The target is a sigma factor-like helix-turn-helix DNA-binding protein from Clostridium baratii: MDKDLLKKTEELLKNYNILLAEIKYLDDESELKEKKNLKLKLDIAIDSLEKNDRKVMKLRYLSDKKSTWKEISKEVNLSESCCRQTVKNRALKHICNIIYEKSFKFTS

The starting design is an 82-residue minibinder: SLFDDVDEDELSPEQRAAKEAAYAEAEAVYVVMLAEHGTMEGAHKAMLNYFRRKYKDPDLLHLHLMQFVKFANEQIEIARQQ

The predicted pose of the binder on its target:
């Protein structure tokens, strides 16, 4: 997995609520179509995560109020370290594969 | 990065001040945009376009757009409760 793609994947998630605002307010049809397609891909990728991974990623990146890793660990009954490192990295890899599947020929 | 994946209680004093300043700019820009556009929705639309044009640095753009979204969503919720 290309580490640049993993970083871009996390940036997409960090910008998710900005993406929602862009879809709501932008006028340009071409840009709006691109943003809506991106949101659709992100939603599909996130919804395809296993239950605990999905919950962690939604709480950390998608909620209006970003949950701390301590709060997340209590919600999913995993250690803070496990959530911040193991779950996050596994989920980012999963999302990255879905978002960038068409480009896997260029990275292998 | 200024805002790597850290919790709010892990922010430096400088990072916290930058966040507060970005929110304050959103407040000030809203006053101007509301006067020009006449509605909250029109002002928010103008604010999005304004910040996207003003900030070229990706980290600053992210900071200001996140604080704009926070500000706008708070206003929308307040309006719904009235």
């Amino acid at each position: 997995m290309d580490k640049d793609l993993l970083k871009k994947t996390e940036e997409l998630l960090k910008n998710y609520n900005i993406l929602l605002a862009e879809i709501k307010y932008l006028d340009d049809e071409s840009e709006l179509k691109e943003k809506k397609n991106l949101k659709l891909k992100l939603d599909i990728a996130i919804d395809s995560l296993e239950k605990n991974d999905r919950k962690v990623m939604k709480l950390r990146y998608l909620s209006d109020k970003k949950s701390t890793w301590k709060e997340i660990s209590k919600e999913v009954n995993l250690s803070e370290s496990c959530c911040r490192q193991t779950v996050k990295n596994r989920a980012l890899k999963h999302i990255c594969n879905i978002i960038y599947e068409k480009s896997f020929k260029f990275t292998s | 990065s200024l805002f790597d994946d850290v919790d709010e209680d892990e922010l430096s004093p400088e990072q916290r001040a930058a966040k507060e300043a970005a929110y304050a700019e959103a407040e000030a820009v809203y006053v101007v945009m509301l006067a020009e556009h006449g509605t909250m929705e029109g002002a928010h639309k103008a604010m999005l376009n304004y910040f996207r044009r003003k900030y070229k640095d990706p980290d600053l753009l992210h900071l200001h757009l996140m604080q704009f979204v926070k500000f706008a969503n708070e206003q929308i919720e307040i309006a719904r409760q009235q």

The site pairs a hydrophobic patch, target I18, Y25 and L26, with a basic cluster, target R60, R84 and K88. Binder helices 2 and 3 cover the patch, while an acidic N-terminal loop meets the cluster. Every verdict on binding, like every structure, comes from prediction rather than measurement.

Each variant is compared with the parent, the best design so far. Residues belong to the binder unless marked as the target's.

## Variant 1

Q: E20 and V31, in helix 1, make no lasting target contact. What do E20D and V31A do?

A: Computed binding goes up, and this variant becomes the parent. Neither new residue engages the target, so contacts don't explain the gain.

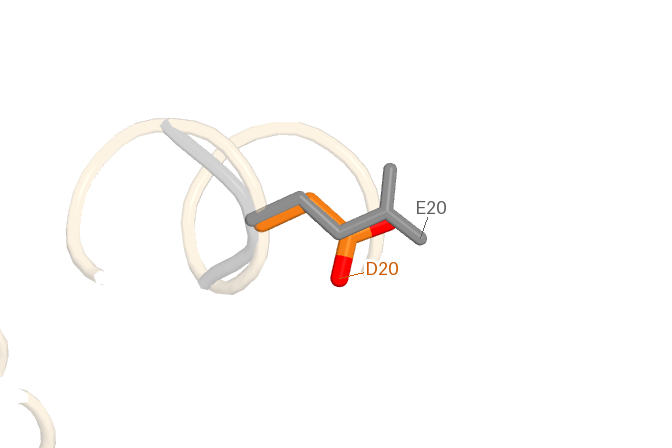
E20D, with no target residue near enough to draw; close-ups show old side chains gray, new ones orange and target residues blue. Each close-up shows one of several predicted models, with close polar atoms joined by dashes; a bond that most other predictions lack is treated as absent in the text.

## Variant 2

Q: Loop residue E10 pairs with target R84. R52 (helix 2) pairs with target E22 and E31, and V69 (helix 3) touches target N17 and I18. What follows from E10K, R52L and V69L?

A: The edits are predicted to diminish binding sharply, and no reliable pose emerges. Lost charge pairing is one plausible cause.

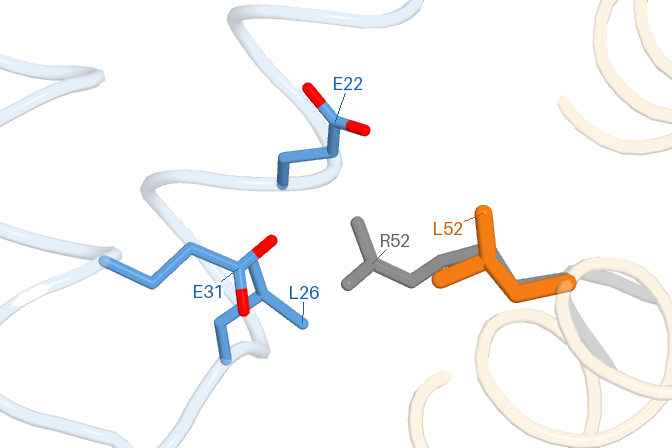
R52L overlaid on the parent's pose, with target E22, L26 and E31.

## Variant 3

Q: H44, in helix 2, lies against target Y25 and hydrogen-bonds to it. How does H44S fare?

A: It is expected to be a weaker binder. Serine still touches target Y25 but loses the hydrogen bond, and probably covers less of the ring.

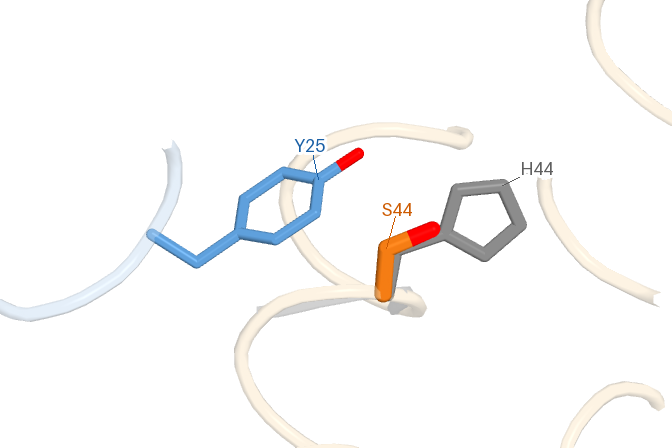
H44S beside target Y25.

## Variant 4

Q: Loop residue D7 forms salt bridges with target R60 and R84. In helix 2, K45 meets target Y25 and D27, and L48 rests against target E22, Y25 and L26. What about D7Q, K45M and L48I?

A: Computed binding goes down steeply, leaving the binder's placement uncertain. Removing salt bridges or changing the branching at position 48 could be responsible.

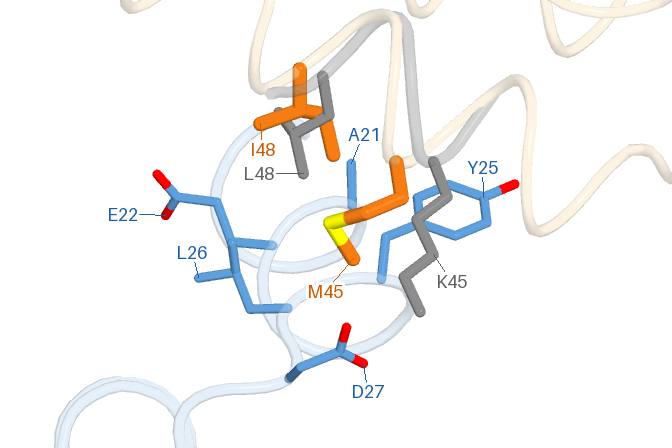
L48I and K45M overlaid on the parent's pose, with target A21, E22, Y25, L26 and D27.

## Variant 5

Q: K19 (helix 1) has no stable target contact, H44 meets target Y25, and H62 (helix 3) touches target K14 and N15. What do K19I, H44F and H62Q do?

A: Together they are predicted to boost binding, and all carry forward. F44 lies against target Y25, Q62 hydrogen-bonds to target E11 and N15, and I19 stays uninvolved. Elsewhere, E41 reaches target Y25 and the F3 backbone bonds to target K14, while K45 releases target D27. Aromatic packing and added hydrogen bonds may both help, but no edit is isolated.

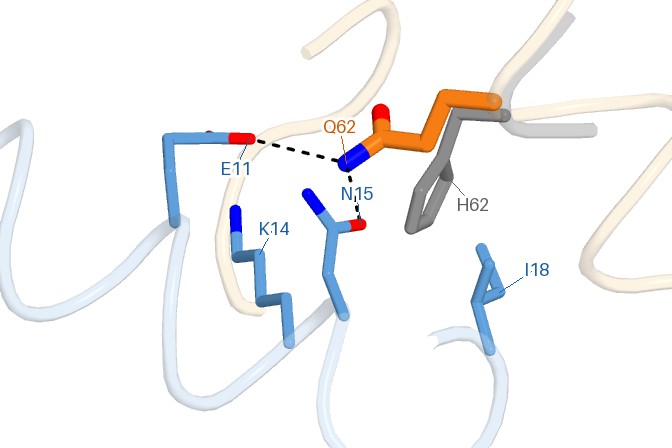
H62Q with target E11, K14, N15 and I18.

## Variant 6

Q: Along helix 2, E41 and L48 touch target Y25, while R52 meets target L26 and E31. What comes of E41K, L48F and R52D?

A: A much weaker binder is expected. F48 touches target A21, E22 and Y25, but K41 and D52 disengage, and the pose shifts. Extra bulk at 48, or an acid facing target glutamates, may displace the helix.

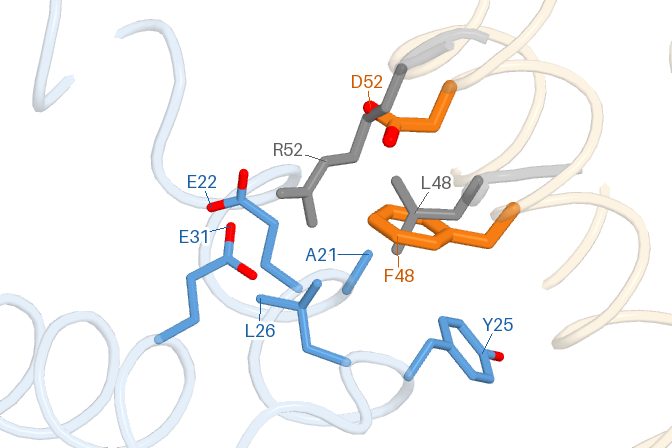
L48F and R52D with target A21, E22, Y25, L26 and E31.

## Variant 7

Q: E41 contacts target Y25, and L65, in helix 3, sits against target I18. How do E41V and L65F fare?

A: Computed binding goes far down, with no dependable pose. Phenylalanine may crowd target I18, though E41V could also contribute.

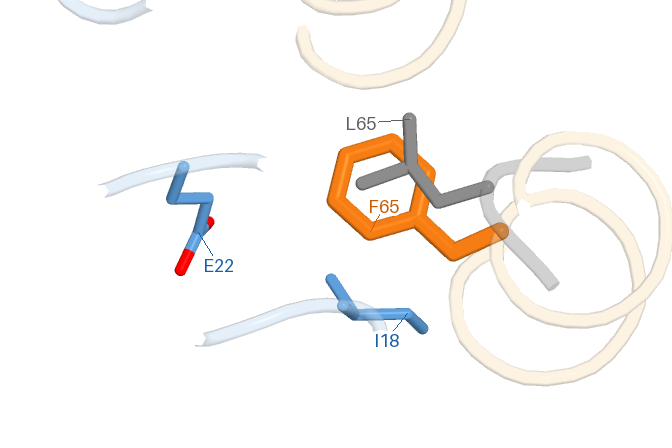
L65F with target I18 and E22.

## Variant 8

Q: F44 rests on target Y25. What does F44A do alone?

A: It is predicted to diminish binding greatly. Alanine still touches target Y25, but the pose shifts, and D9 replaces D5 at target R60. A methyl group probably offers too little surface to hold helix 2 in place.

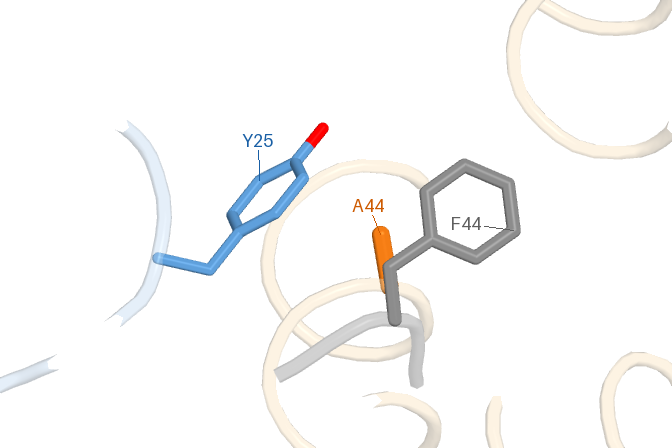
F44A beside target Y25.

## Variant 9

Q: E10 pairs with target R84, and V69 contacts target N17 and I18. What happens with E10R and V69D?

A: This variant is expected to be a far weaker binder. In a different pose, R10 has no steady partner, while D69 forms a salt bridge with target K24 and a hydrogen bond with target Y25. These bonds apparently cannot replace the original charge pair and nonpolar fit.

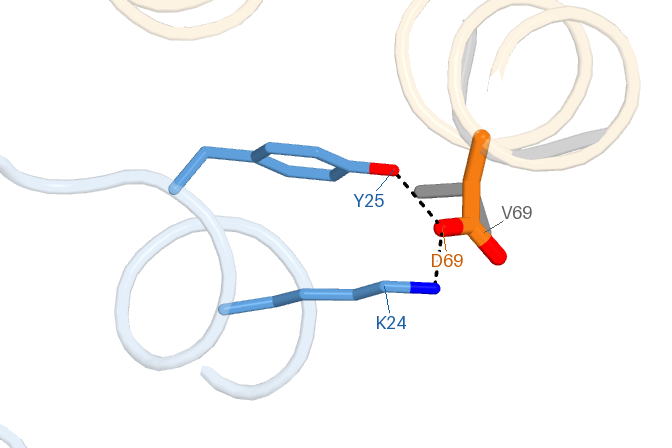
V69D with target K24 and Y25, the parent overlaid on the new pose.

## Variant 10

Q: In helix 3, M66 touches target K14 and shares target I18 with V69. What do M66R and V69I do?

A: Computed binding goes down. R66 hydrogen-bonds to the backbone of target K14 but leaves target I18, and I69 trades target N17 for target A21. Poorer nonpolar packing is a likely reason.

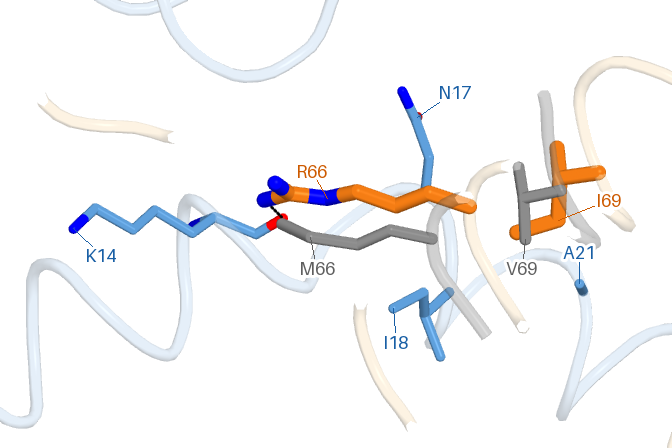
V69I and M66R with target K14, N17, I18 and A21.

## Variant 11

Q: L48 nestles among target E22, Y25 and L26. How does L48H fare?

A: The edit is predicted to diminish binding severely, and no trustworthy pose results. A rigid, polar ring probably suits this largely nonpolar spot less well than leucine.

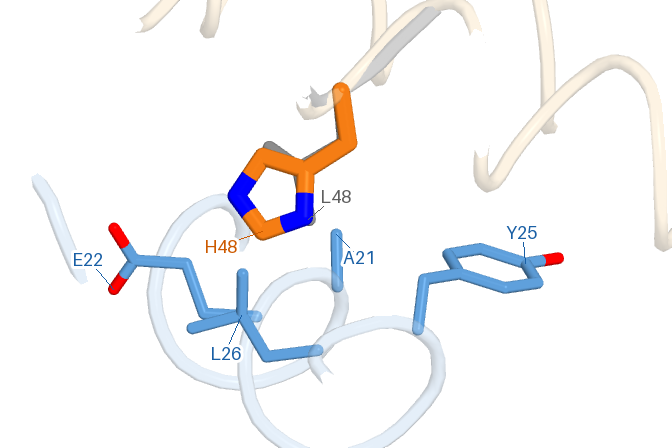
L48H overlaid on the parent's pose, with target A21, E22, Y25 and L26.

## Variant 12

Q: Terminal S1 grazes target E11 and K14, and V69 lies against target N17 and I18. What about S1Q and V69M?

A: A much weaker binder is expected. Q1 makes no lasting contact, M69 touches target I18 and A21, and F3 loses its bond to target K14. A longer side chain may fit poorly at 69, though the loop edit could matter too.

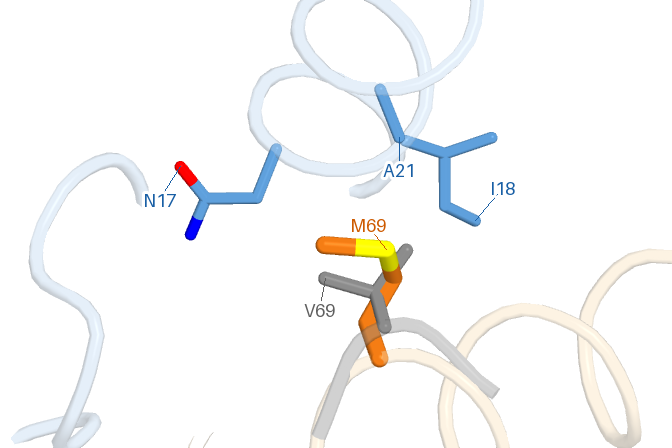
V69M with target N17, I18 and A21.

## Variant 13

Q: L65 leans on target I18. What does L65M do?

A: Computed binding is essentially unchanged, and the parent stays. M65 keeps the contact, although L48 loses touch with target Y25. Flexible and similar in size, methionine seems an adequate substitute.

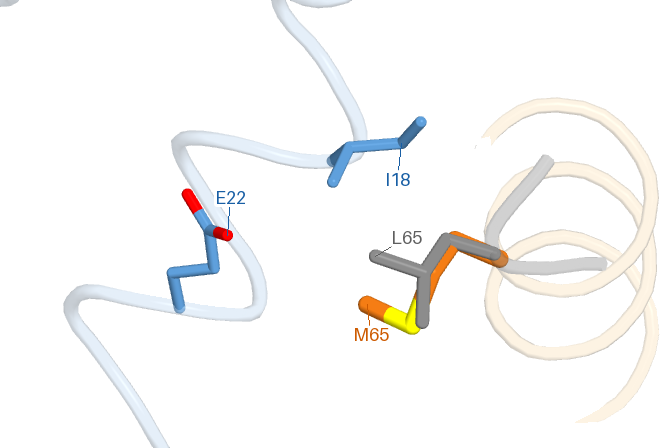
L65M with target I18 and E22.

## Variant 14

Q: E41 and K45 both touch target Y25. What follows from E41L and K45W?

A: The pair is predicted to diminish binding heavily, and the binder cannot be placed reliably. Tryptophan may be too bulky, or this edge of the patch may favor charged residues.

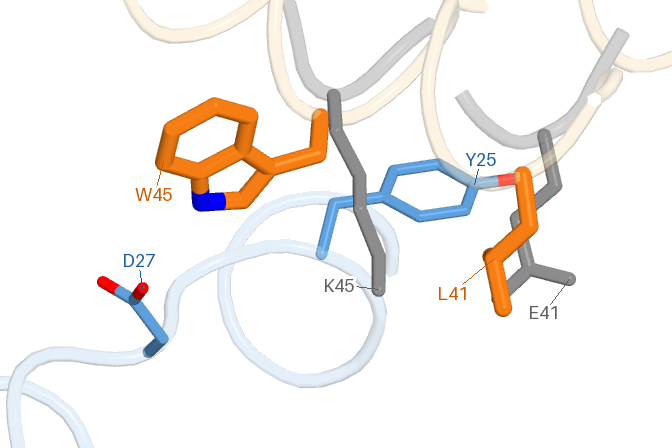
K45W and E41L with target Y25 and D27.

## Variant 15

Q: D7 engages target R60, T68, W69 and R84. Q62 bonds to target E11 and N15, and M66 touches target K14 and I18. What do D7Y, Q62Y and M66Q do?

A: Computed binding goes down sharply. Y62 and Q66 both contact target N15 and I18, but Y7 has no steady partner and the pose shifts. Losing the aspartate may unseat the loop, though its share is unknown.

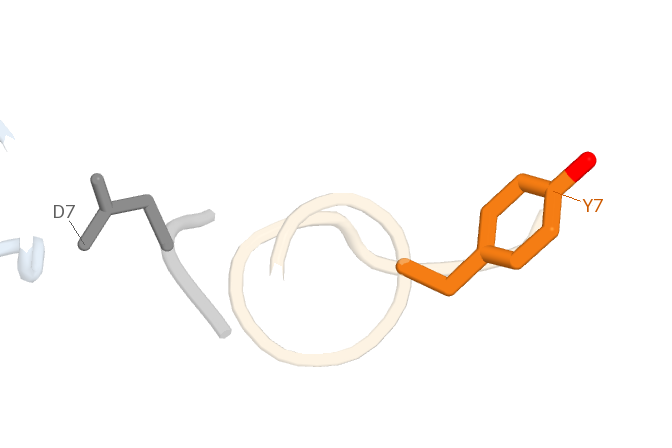
D7Y, the parent overlaid on the new pose, with no target residue near enough to draw.

## Variant 16

Q: F44 sits against target Y25. How does F44Y, which adds a hydroxyl, fare?

A: It is expected to be a far weaker binder, with no convincing pose. The hydroxyl may lack room or a bonding partner at the ring's tip.

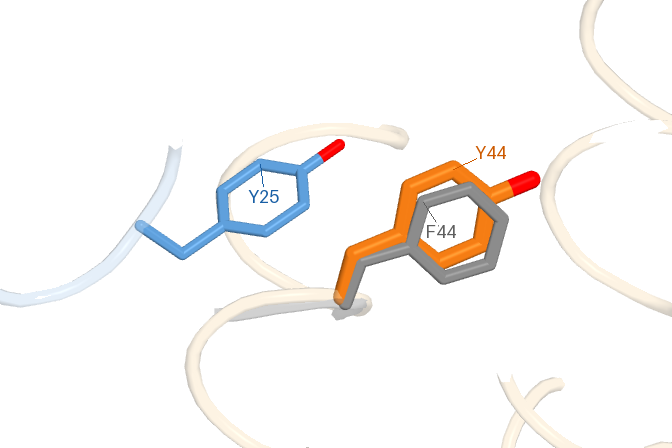
F44Y beside target Y25.

## Variant 17

Q: L48 touches target E22, Y25 and L26, and Q62 bonds to target E11 and N15. What comes of L48M and Q62H?

A: They are predicted to diminish binding. M48 keeps leucine's contacts and adds target A21, while H62 meets target K14, N15 and I18 but loses target E11. That missing hydrogen bond may outweigh the added packing.

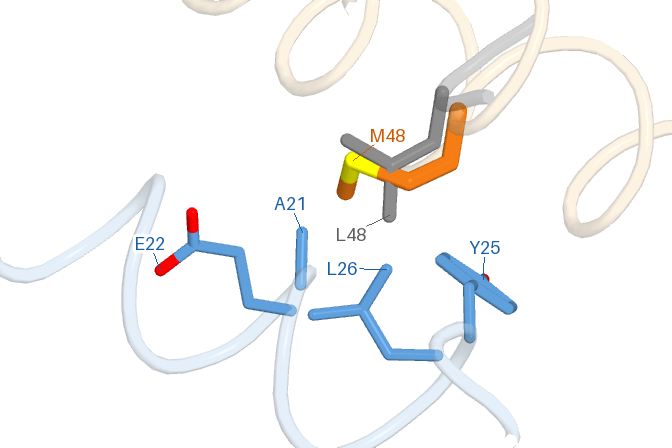
L48M with target A21, E22, Y25 and L26.

## Variant 18

Q: M33, in helix 1, has no persistent target contact. What does M33K do?

A: Computed binding goes up, and the edit is kept. K33 has no steady target partner either, so contacts leave the gain unexplained.

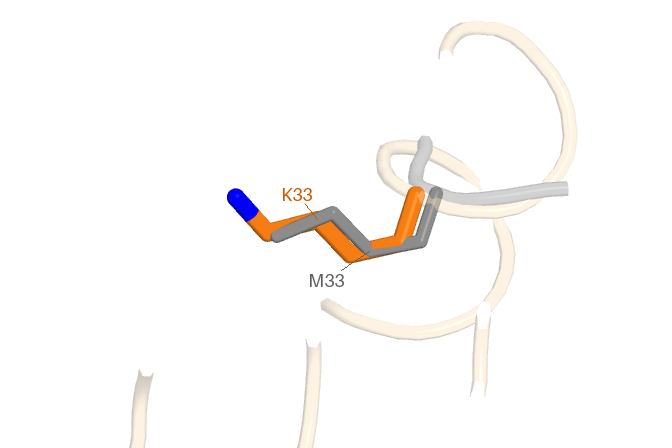
M33K, with no target residue near enough to draw.

## What the target wants

Variant 18 is the best overall. Carrying K19I, E20D, V31A, M33K, H44F and H62Q, it is expected to be a far stronger binder than the start.

Its sequence: SLFDDVDEDELSPEQRAAIDAAYAEAEAVYAVKLAEHGTMEGAFKAMLNYFRRKYKDPDLLQLHLMQFVKFANEQIEIARQQ

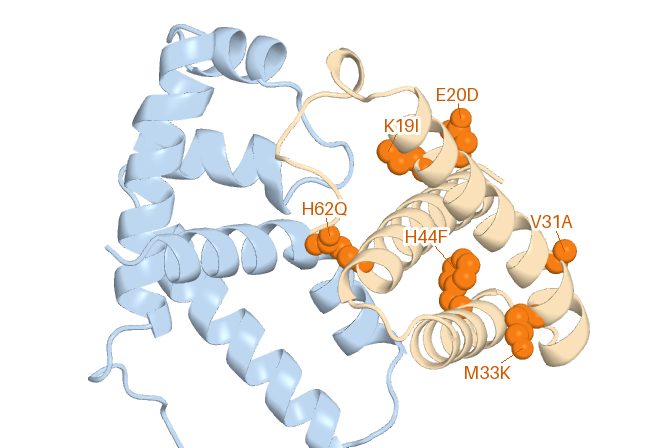
The final complex, target pale blue and binder pale orange, with side chains that differ from the start as orange spheres.

The predictions favor closely fitted nonpolar side chains on the hydrophobic patch. Single edits support F44 and L48 against target Y25, and either leucine or methionine at 65 against target I18. They argue against small residues or tyrosine at 44, and histidine at 48.

Less directly, combined edits favor M66 and a compact V69 around target I18, Q62 bonding to target E11 and N15, E41 beside target Y25, and positive K45 and R52 near target D27, E22 and E31. The best models also keep acidic D5, D7 and E10 facing the basic cluster, though D5 is never edited. Removing or reversing these charges, or adding bulk along the contact helices, generally accompanies weaker predicted binding.